Designing a minibinder against bacterial adenylylsulfate kinase

Target, adenylylsulfate kinase: MVIWIVGLSGTGKTTLATHVVEQIRQLNGKVVLLDGDVIRTLFGNDVDHTINGRLKNAERLSVLTKFLADQGIHVVAAVLSIFPEWRRWNRENIPDYSEVYLKASMQTLLRRDIKDLYAKAIKGEILNVVGVDIPFPEPVNPELVIENDIDLVDFQELTARIMNIAAVQKALGNA

Starting binder: MTLEEFIDYIFKKIGIKLSPEEKDEVREMAVLLWVNKQRGLSEETIDEIIEAFKKYLKERQRKN

Here is the predicted structure of the unmutated complex.
């Protein structure tokens, strides 16, 4: 089964995904985390983050995720996921696929802006930042929307909401 | 084990001749597994994934 957590940088995607991975393992599920550490290790911090480079990476990540899911290995992804075509491909080709949209306003992202990512991008000091100079197409029909505009985040509660998604419950009911 | 040592280990475990595209795929799998090993992915599950990926690549090569 696959949980595809979509959101802009600074929304807490990886932390939420880590909590979800821990819960799946407590239920004896075989699971891998696909997050920013994997992406940065593969592609570097600034190397080929253009729209074309991101498109090729999106294809590769979706195909890798499908391979793992077909082997009975669960995948929790914490990704930007800026290509609706690949989100549609995931839904059509990956068994027990669920999308979780971790949404935060630009005002919240600017307030939390660790390392001044959004501030620098708005000033034009850096390029290829999703949500500034690269569009972020929102998920159309996610299984769950999480509004994360609150300074104190209860990841245990958010994880419980994800674990209650019907496809997630179905896939883990046999664990 | 460093990332580079782990990547070399995975390439040895795959053990088949690889195209440039397939080398990129194996490297991506190796990075995924290495990061997840630091986060509690078992060696048994890693070995299972590697063997399945080897079979997957062989089948794809046969069709091409």
């Amino acid at each position: 089964m696959v949980i595809w957590i979509v959101g802009l940088s600074g929304t807490g995607k990886t932390t939420l995904a880590t909590h979800v991975v821990e819960q799946i393992r407590q239920l004896n599920g075989k699971v891998v985390l696909l997050d920013g550490d994997v992406i940065r290790t593969l592609f570097g911090n600034d190397v080929d983050h253009t729209i074309n480079g991101r498109l090729k990476n999106a294809e590769r990540l979706s195909v890798l995720t499908k391979f793992l899911a077909d082997q009975g290995i669960h995948v929790v992804a914490a990704v930007l996921s800026i290509f609706p075509e690949w989100r549609r491909w995931n839904r059509e080709n990956i068994p027990d696929y669920s999308e979780v949209y971790l949404k935060a306003s630009m005002q919240t992202l600017l307030r939390r802006d660790i390392k001044d990512l959004y501030a620098k991008a708005i000033k034009g000091e850096i390029l290829n930042v999703v949500g500034v100079d690269i569009p972020f197409p929102e998920p159309v029909n996610p299984e769950l929307v999480i509004e994360n505009d609150i300074d104190l985040v209860d990841f245990q509660e958010l994880t419980a909401r994800i674990m209650n998604i019907a496809a997630v419950q179905k896939a883990l009911g046999n664990a | 084990m460093t990332l580079e040592e782990f990547i070399d280990y995975i390439f040895k475990k795959i053990g088949i001749k690889l195209s440039p595209e397939e080398k990129d795929e194996v490297r991506e799998m190796a990075v995924l597994l290495w990061v997840n090993k630091q986060r509690g992915l078992s060696e048994e599950t890693i070995d299972e994934i590697i063997e399945a990926f080897k079979k997957y690549l062989k089948e794809r090569q046969r069709k091409n």

Every structure and outcome here is a computer prediction, with nothing measured in a lab.

Problem: The starting binder is the first template. What does the swap E48Q do in its third helix?

Solution: Predicted affinity is far lower. Glu48 forms a salt bridge with target Lys30, whereas the glutamine variant has no reliable placement. The two side chains are similar in size, so the lost negative charge is the likely cause.

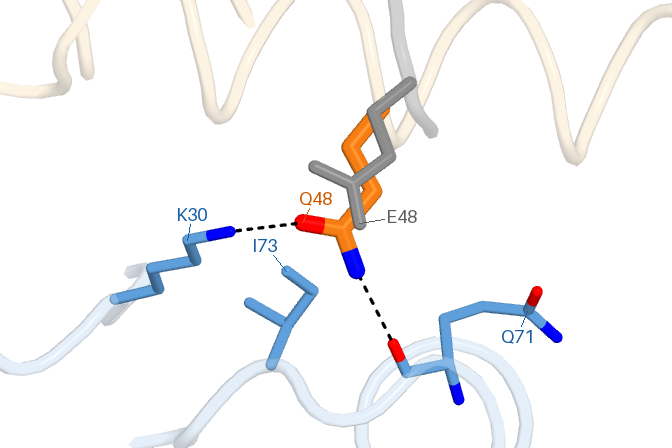
E48Q near target Lys30, Gln71 and Ile73, with the old side chain gray, the new one orange and target residues blue. Each close-up shows one of several predicted models, with close polar atoms joined by dashes; a bond that most other predictions lack is treated as absent in the text.

Problem: How does R39Q, in the second helix, fare?

Solution: It ranks higher and becomes the template. Glutamine keeps a backbone hydrogen bond to target Arg25 but gives up arginine's packing on Leu33 and salt bridges with Asp35 and Asp37. Binder Asn36 gains a hydrogen bond to Arg25, though the contacts do not clearly explain the improvement.

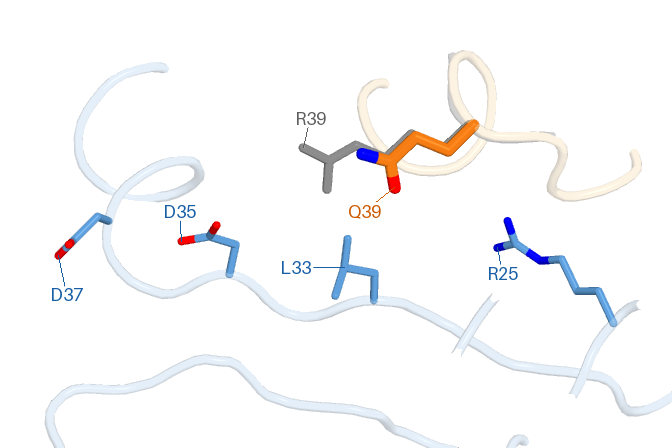
R39Q with target Arg25, Leu33, Asp35 and Asp37.

Problem: What about D24Q, earlier in that helix?

Solution: The swap is predicted to be harmless, and the template stays. Aspartate packs against target Phe43, while glutamine hydrogen-bonds to its backbone. Binder Glu28 also loses touch with target Ile39, so these small changes may cancel.

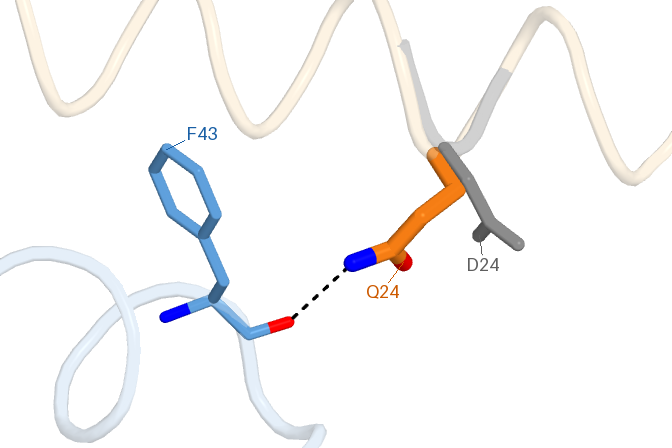
D24Q beside target Phe43.

Problem: What if R27E in the second helix joins F53A in the third?

Solution: This is expected to be a much weaker binder. Position 27 still lies against target Phe43 but loses its hydrogen bond to that backbone, and binder Asp24 loses its Phe43 contact. Alanine at 53 still meets target Phe67, with much less nonpolar surface to offer than phenylalanine. This step cannot separate the two effects.

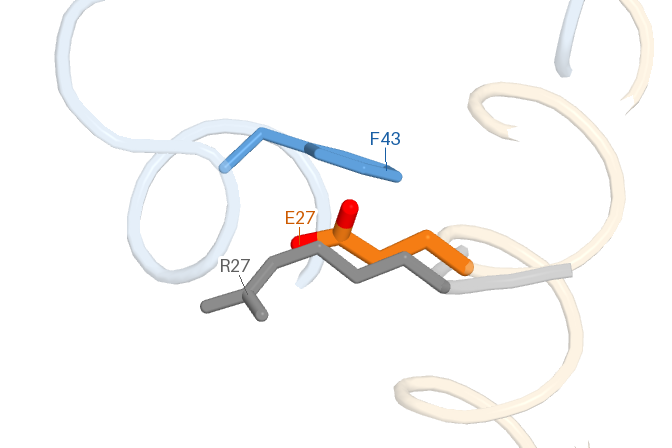
R27E beside target Phe43.

Problem: How does D24Q do together with E28L, one turn along the helix?

Solution: Predicted affinity is higher, and both swaps enter the template. Glu28 lies against target Ile39, Phe43, Arg60 and Leu64, mostly greasy company for a charge. Leucine trades Ile39 for Leu61 and keeps the rest. Gln24 now rests on Phe43 and Arg60, and binder Glu21 gains a salt bridge with Arg60. Since D24Q alone is neutral, the nonpolar fit of Leu28 probably drives the gain.

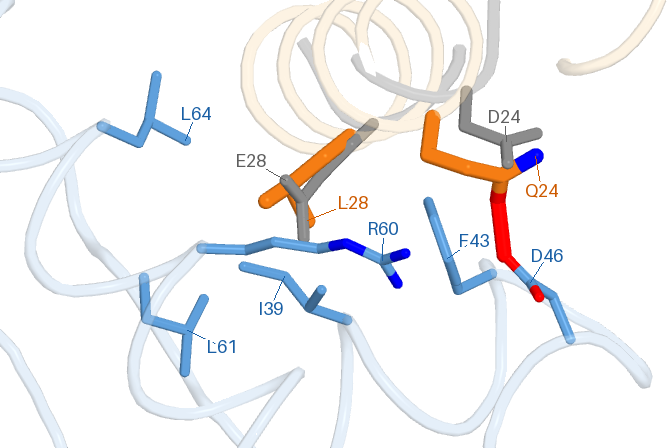
E28L and D24Q with target Ile39, Phe43, Asp46, Arg60, Leu61 and Leu64.

Problem: What happens with E25W and N36Y, both in the second helix?

Solution: The design ranks far lower, with no dependable pose. In the template, Glu25 only grazes target Val63, but Asn36 packs on target Val32 and hydrogen-bonds to Arg25 and the backbone of Leu33. Tyrosine may be too bulky to do the same, although tryptophan could also be responsible.

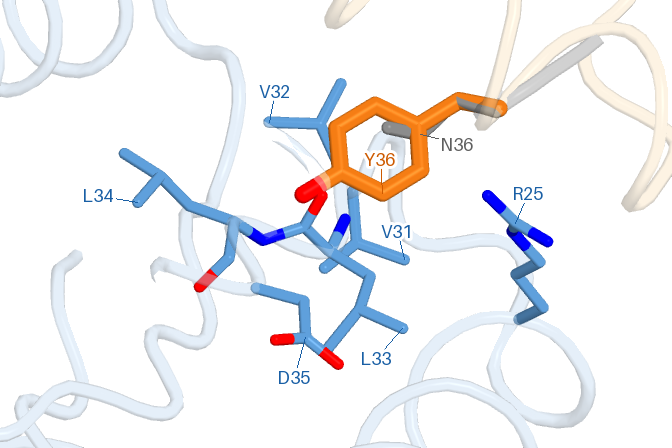
N36Y laid onto the earlier design's pose, near target Arg25 and residues Val31 to Asp35.

Problem: What comes of pairing Q39K with F53L?

Solution: Predicted affinity is about the same, so the template stands. Lysine retains the backbone bond to target Arg25 and adds packing on Leu33, while leucine takes over the contact with target Phe67. Binder Met29 gains target Leu68, but Glu21 loses its salt bridge and Gln24 its packing. Position 53 apparently need not be aromatic.

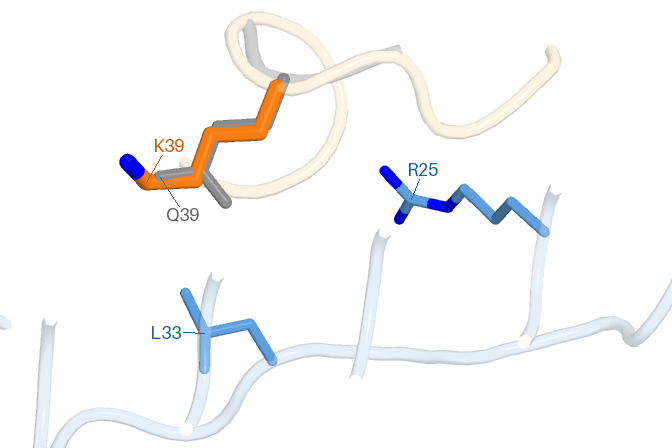
Q39K with target Arg25 and Leu33.

Problem: How do E48K and F53V affect the third helix?

Solution: They are predicted to be very harmful, leaving the binder's position uncertain. Lysine replaces the salt bridge partner of target Lys30 with a like charge. Valine offers target Phe67 a shorter side chain, and one less suited to a helix. Either could contribute.

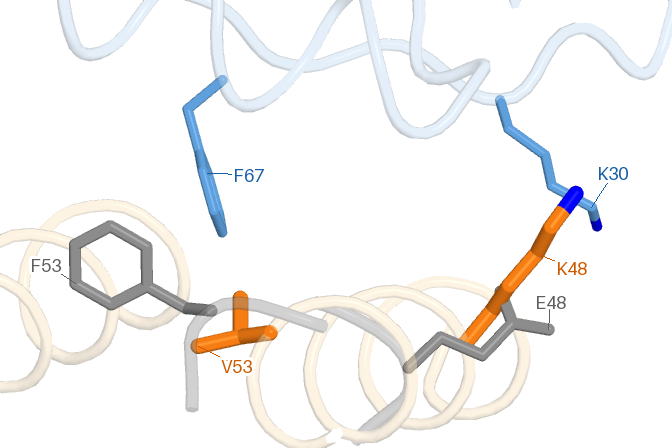
F53V and E48K with target Lys30 and Phe67.

Problem: What about V35H in the second helix with T45I in the third?

Solution: The ranking is essentially level, and neither is kept. Histidine sits on target Val38 as valine does, and isoleucine, like threonine, only skims target Lys30 and Ile73. Binder Val31 picks up target Ile39. Both swapped positions appear to have room for variation.

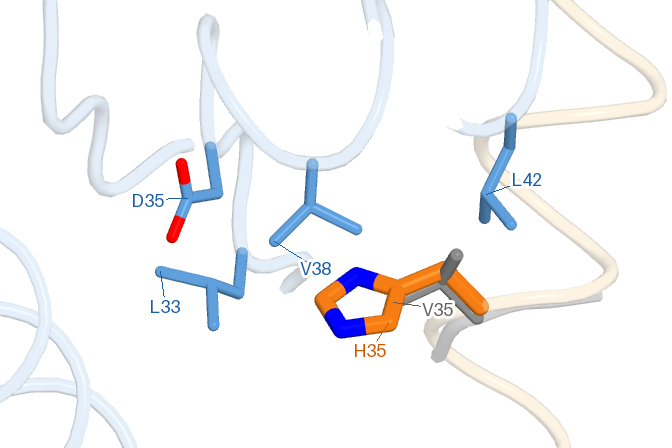
V35H with target Leu33, Asp35, Val38 and Leu42.

Problem: What does E25Q do alongside L41F, in the loop after the second helix?

Solution: A much weaker binder is expected, and no trustworthy pose emerges. The old contacts explain little: Glu25 merely brushes target Val63, and Leu41 is only just in reach of target Arg25, Val31 and Val32. A ring might crowd the loop, or the charge at 25 might matter, since both variants that remove it rank far lower.

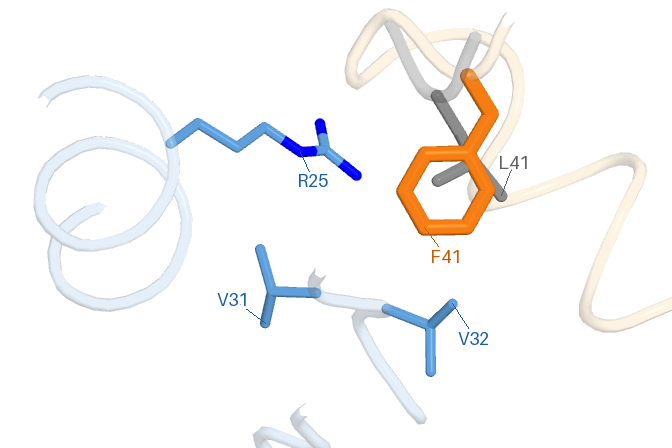
L41F laid onto the earlier design's pose, near target Arg25, Val31 and Val32.

Problem: What follows from shortening two side chains with E48D and A52G?

Solution: The pair is predicted to be harmless, leaving the template unchanged. Aspartate hardly reaches target Lys30, glycine gives up most of alanine's contact with target Phe67 and Gln71, and binder Val31 gains target Ile39. With glutamine and lysine variants faring so poorly, negative charge at 48 may matter more than the salt bridge itself.

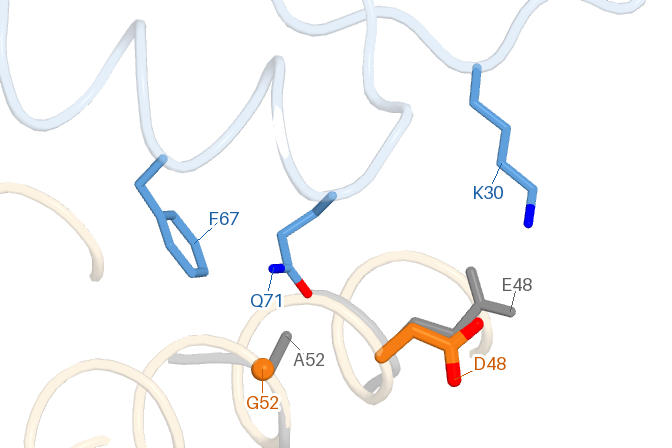
A52G and E48D with target Lys30, Phe67 and Gln71.

Problem: How does N36Y fare with F53V?

Solution: It ranks far lower, without a reliable placement. The swaps remove the asparagine that bonds to target Arg25 and Leu33 and the ring that covers target Phe67. Each has appeared in another poorly ranked pair, so both are suspect, but neither is tested alone.

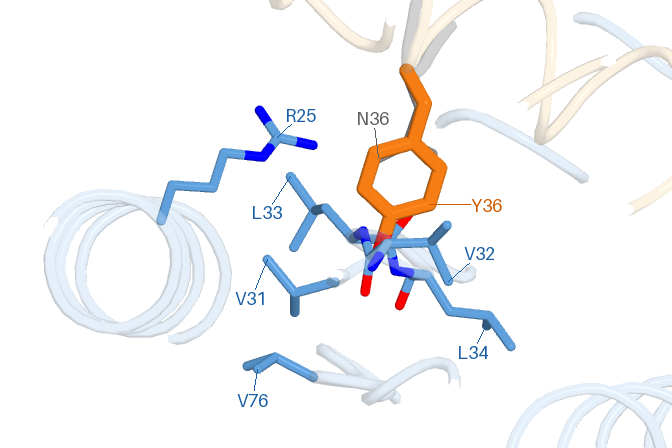
N36Y laid onto the earlier design's pose, near target Arg25, Val31 to Leu34, and Val76.

Problem: What does L3V do in the first helix?

Solution: Predicted affinity hardly moves, and the swap is set aside. Leu3 touches target Leu42, whereas the shorter valine makes no consistent contact. Binder Val31 again gains target Ile39. The Leu3 contact seems dispensable.

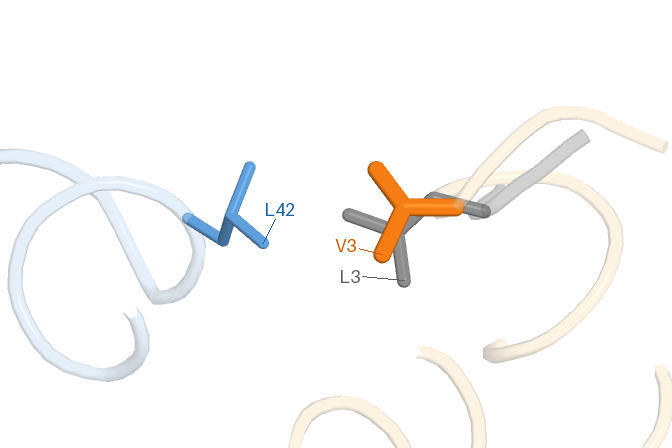
L3V near target Leu42.

Problem: What if R27E is combined with M29F?

Solution: The design ranks about level and is not carried forward. Glutamate stays against target Phe43 without arginine's backbone bond, and phenylalanine makes only slight contact with target Leu64 and Phe67, where methionine packs. Binder Val31 gains target Ile39, while Asn36 loses its bond to target Arg25, which therefore looks optional. Tolerance of R27E here points to F53A as the earlier cause of harm, though the template and partner swap differ.

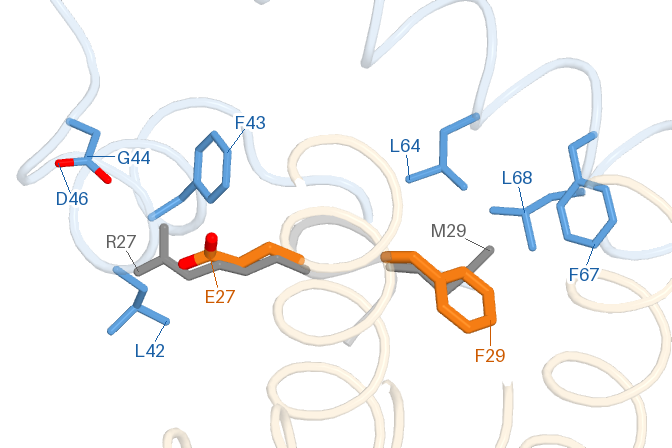
M29F and R27E with target Leu42, Phe43, Gly44, Asp46, Leu64, Phe67 and Leu68.

Problem: What does the larger side chain of V35Y do?

Solution: An equally strong binder is expected, so valine stays. Tyrosine extends the contact from target Val38 to Leu33 and Leu42, and binder Val31 gains target Phe43. More contact does not necessarily raise predicted affinity.

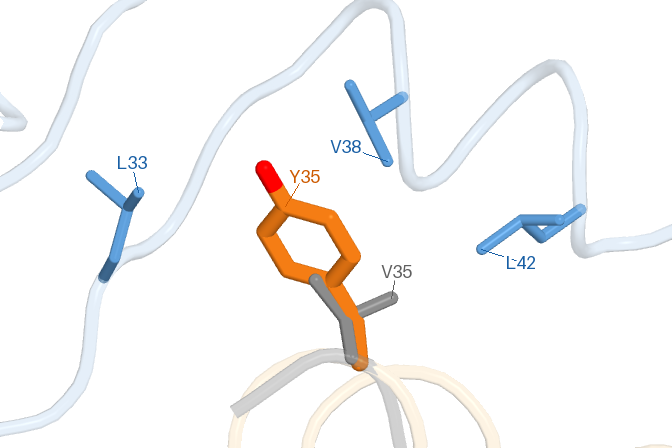
V35Y with target Leu33, Val38 and Leu42.

Problem: What about R27H?

Solution: It is predicted to be harmless, and the template holds. Histidine keeps the packing on target Phe43 but lacks arginine's hydrogen bond to the backbone, further evidence that this bond adds little.

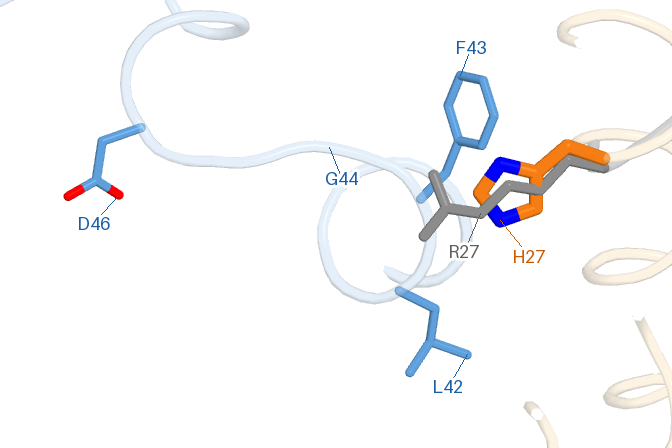
R27H with target Leu42, Phe43, Gly44 and Asp46.

The best design carries D24Q, E28L and R39Q, has a confidently predicted interface and ranks far above the start.

Final binder: MTLEEFIDYIFKKIGIKLSPEEKQEVRLMAVLLWVNKQQGLSEETIDEIIEAFKKYLKERQRKN

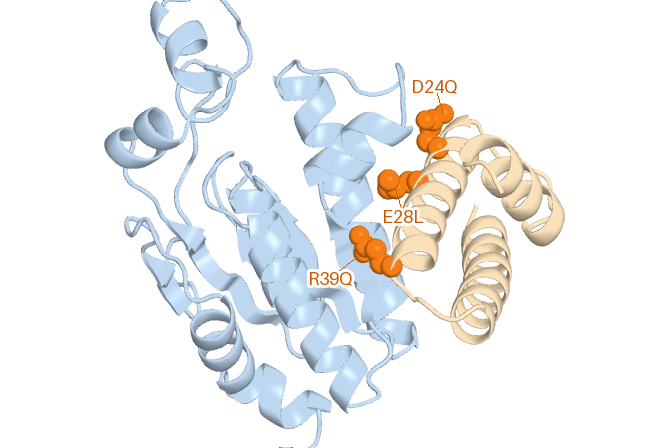
The whole final complex, with the target pale blue, the binder pale orange and side chains that differ from the start as orange spheres.

The predictions favor a nonpolar face on the binder's second helix, with Leu28 against target Phe43, Leu61 and Leu64, and Leu32 against target Val32, Leu34, Ile39 and Leu64. On the third helix, Ile49 meets target Leu68 and Ile73, while Phe53 and Tyr56 cover Phe67. Position 53 seems to need a sizeable hydrophobic side chain, phenylalanine or leucine. The roles of Leu32, Ile49 and Tyr56 rest on modelled contacts alone.

Around this core, the predictions favor an acidic residue at 48 near target Lys30 and glutamine over arginine at 39. They also support keeping Asn36, which bonds to the backbone of target Leu33. Binder positions 3, 27 and 35 accept varied side chains. Avoid removing the negative charge at 48, and be wary of alanine or valine at 53, tyrosine at 36, phenylalanine at 41 and replacements for Glu25, although these are tested only in pairs.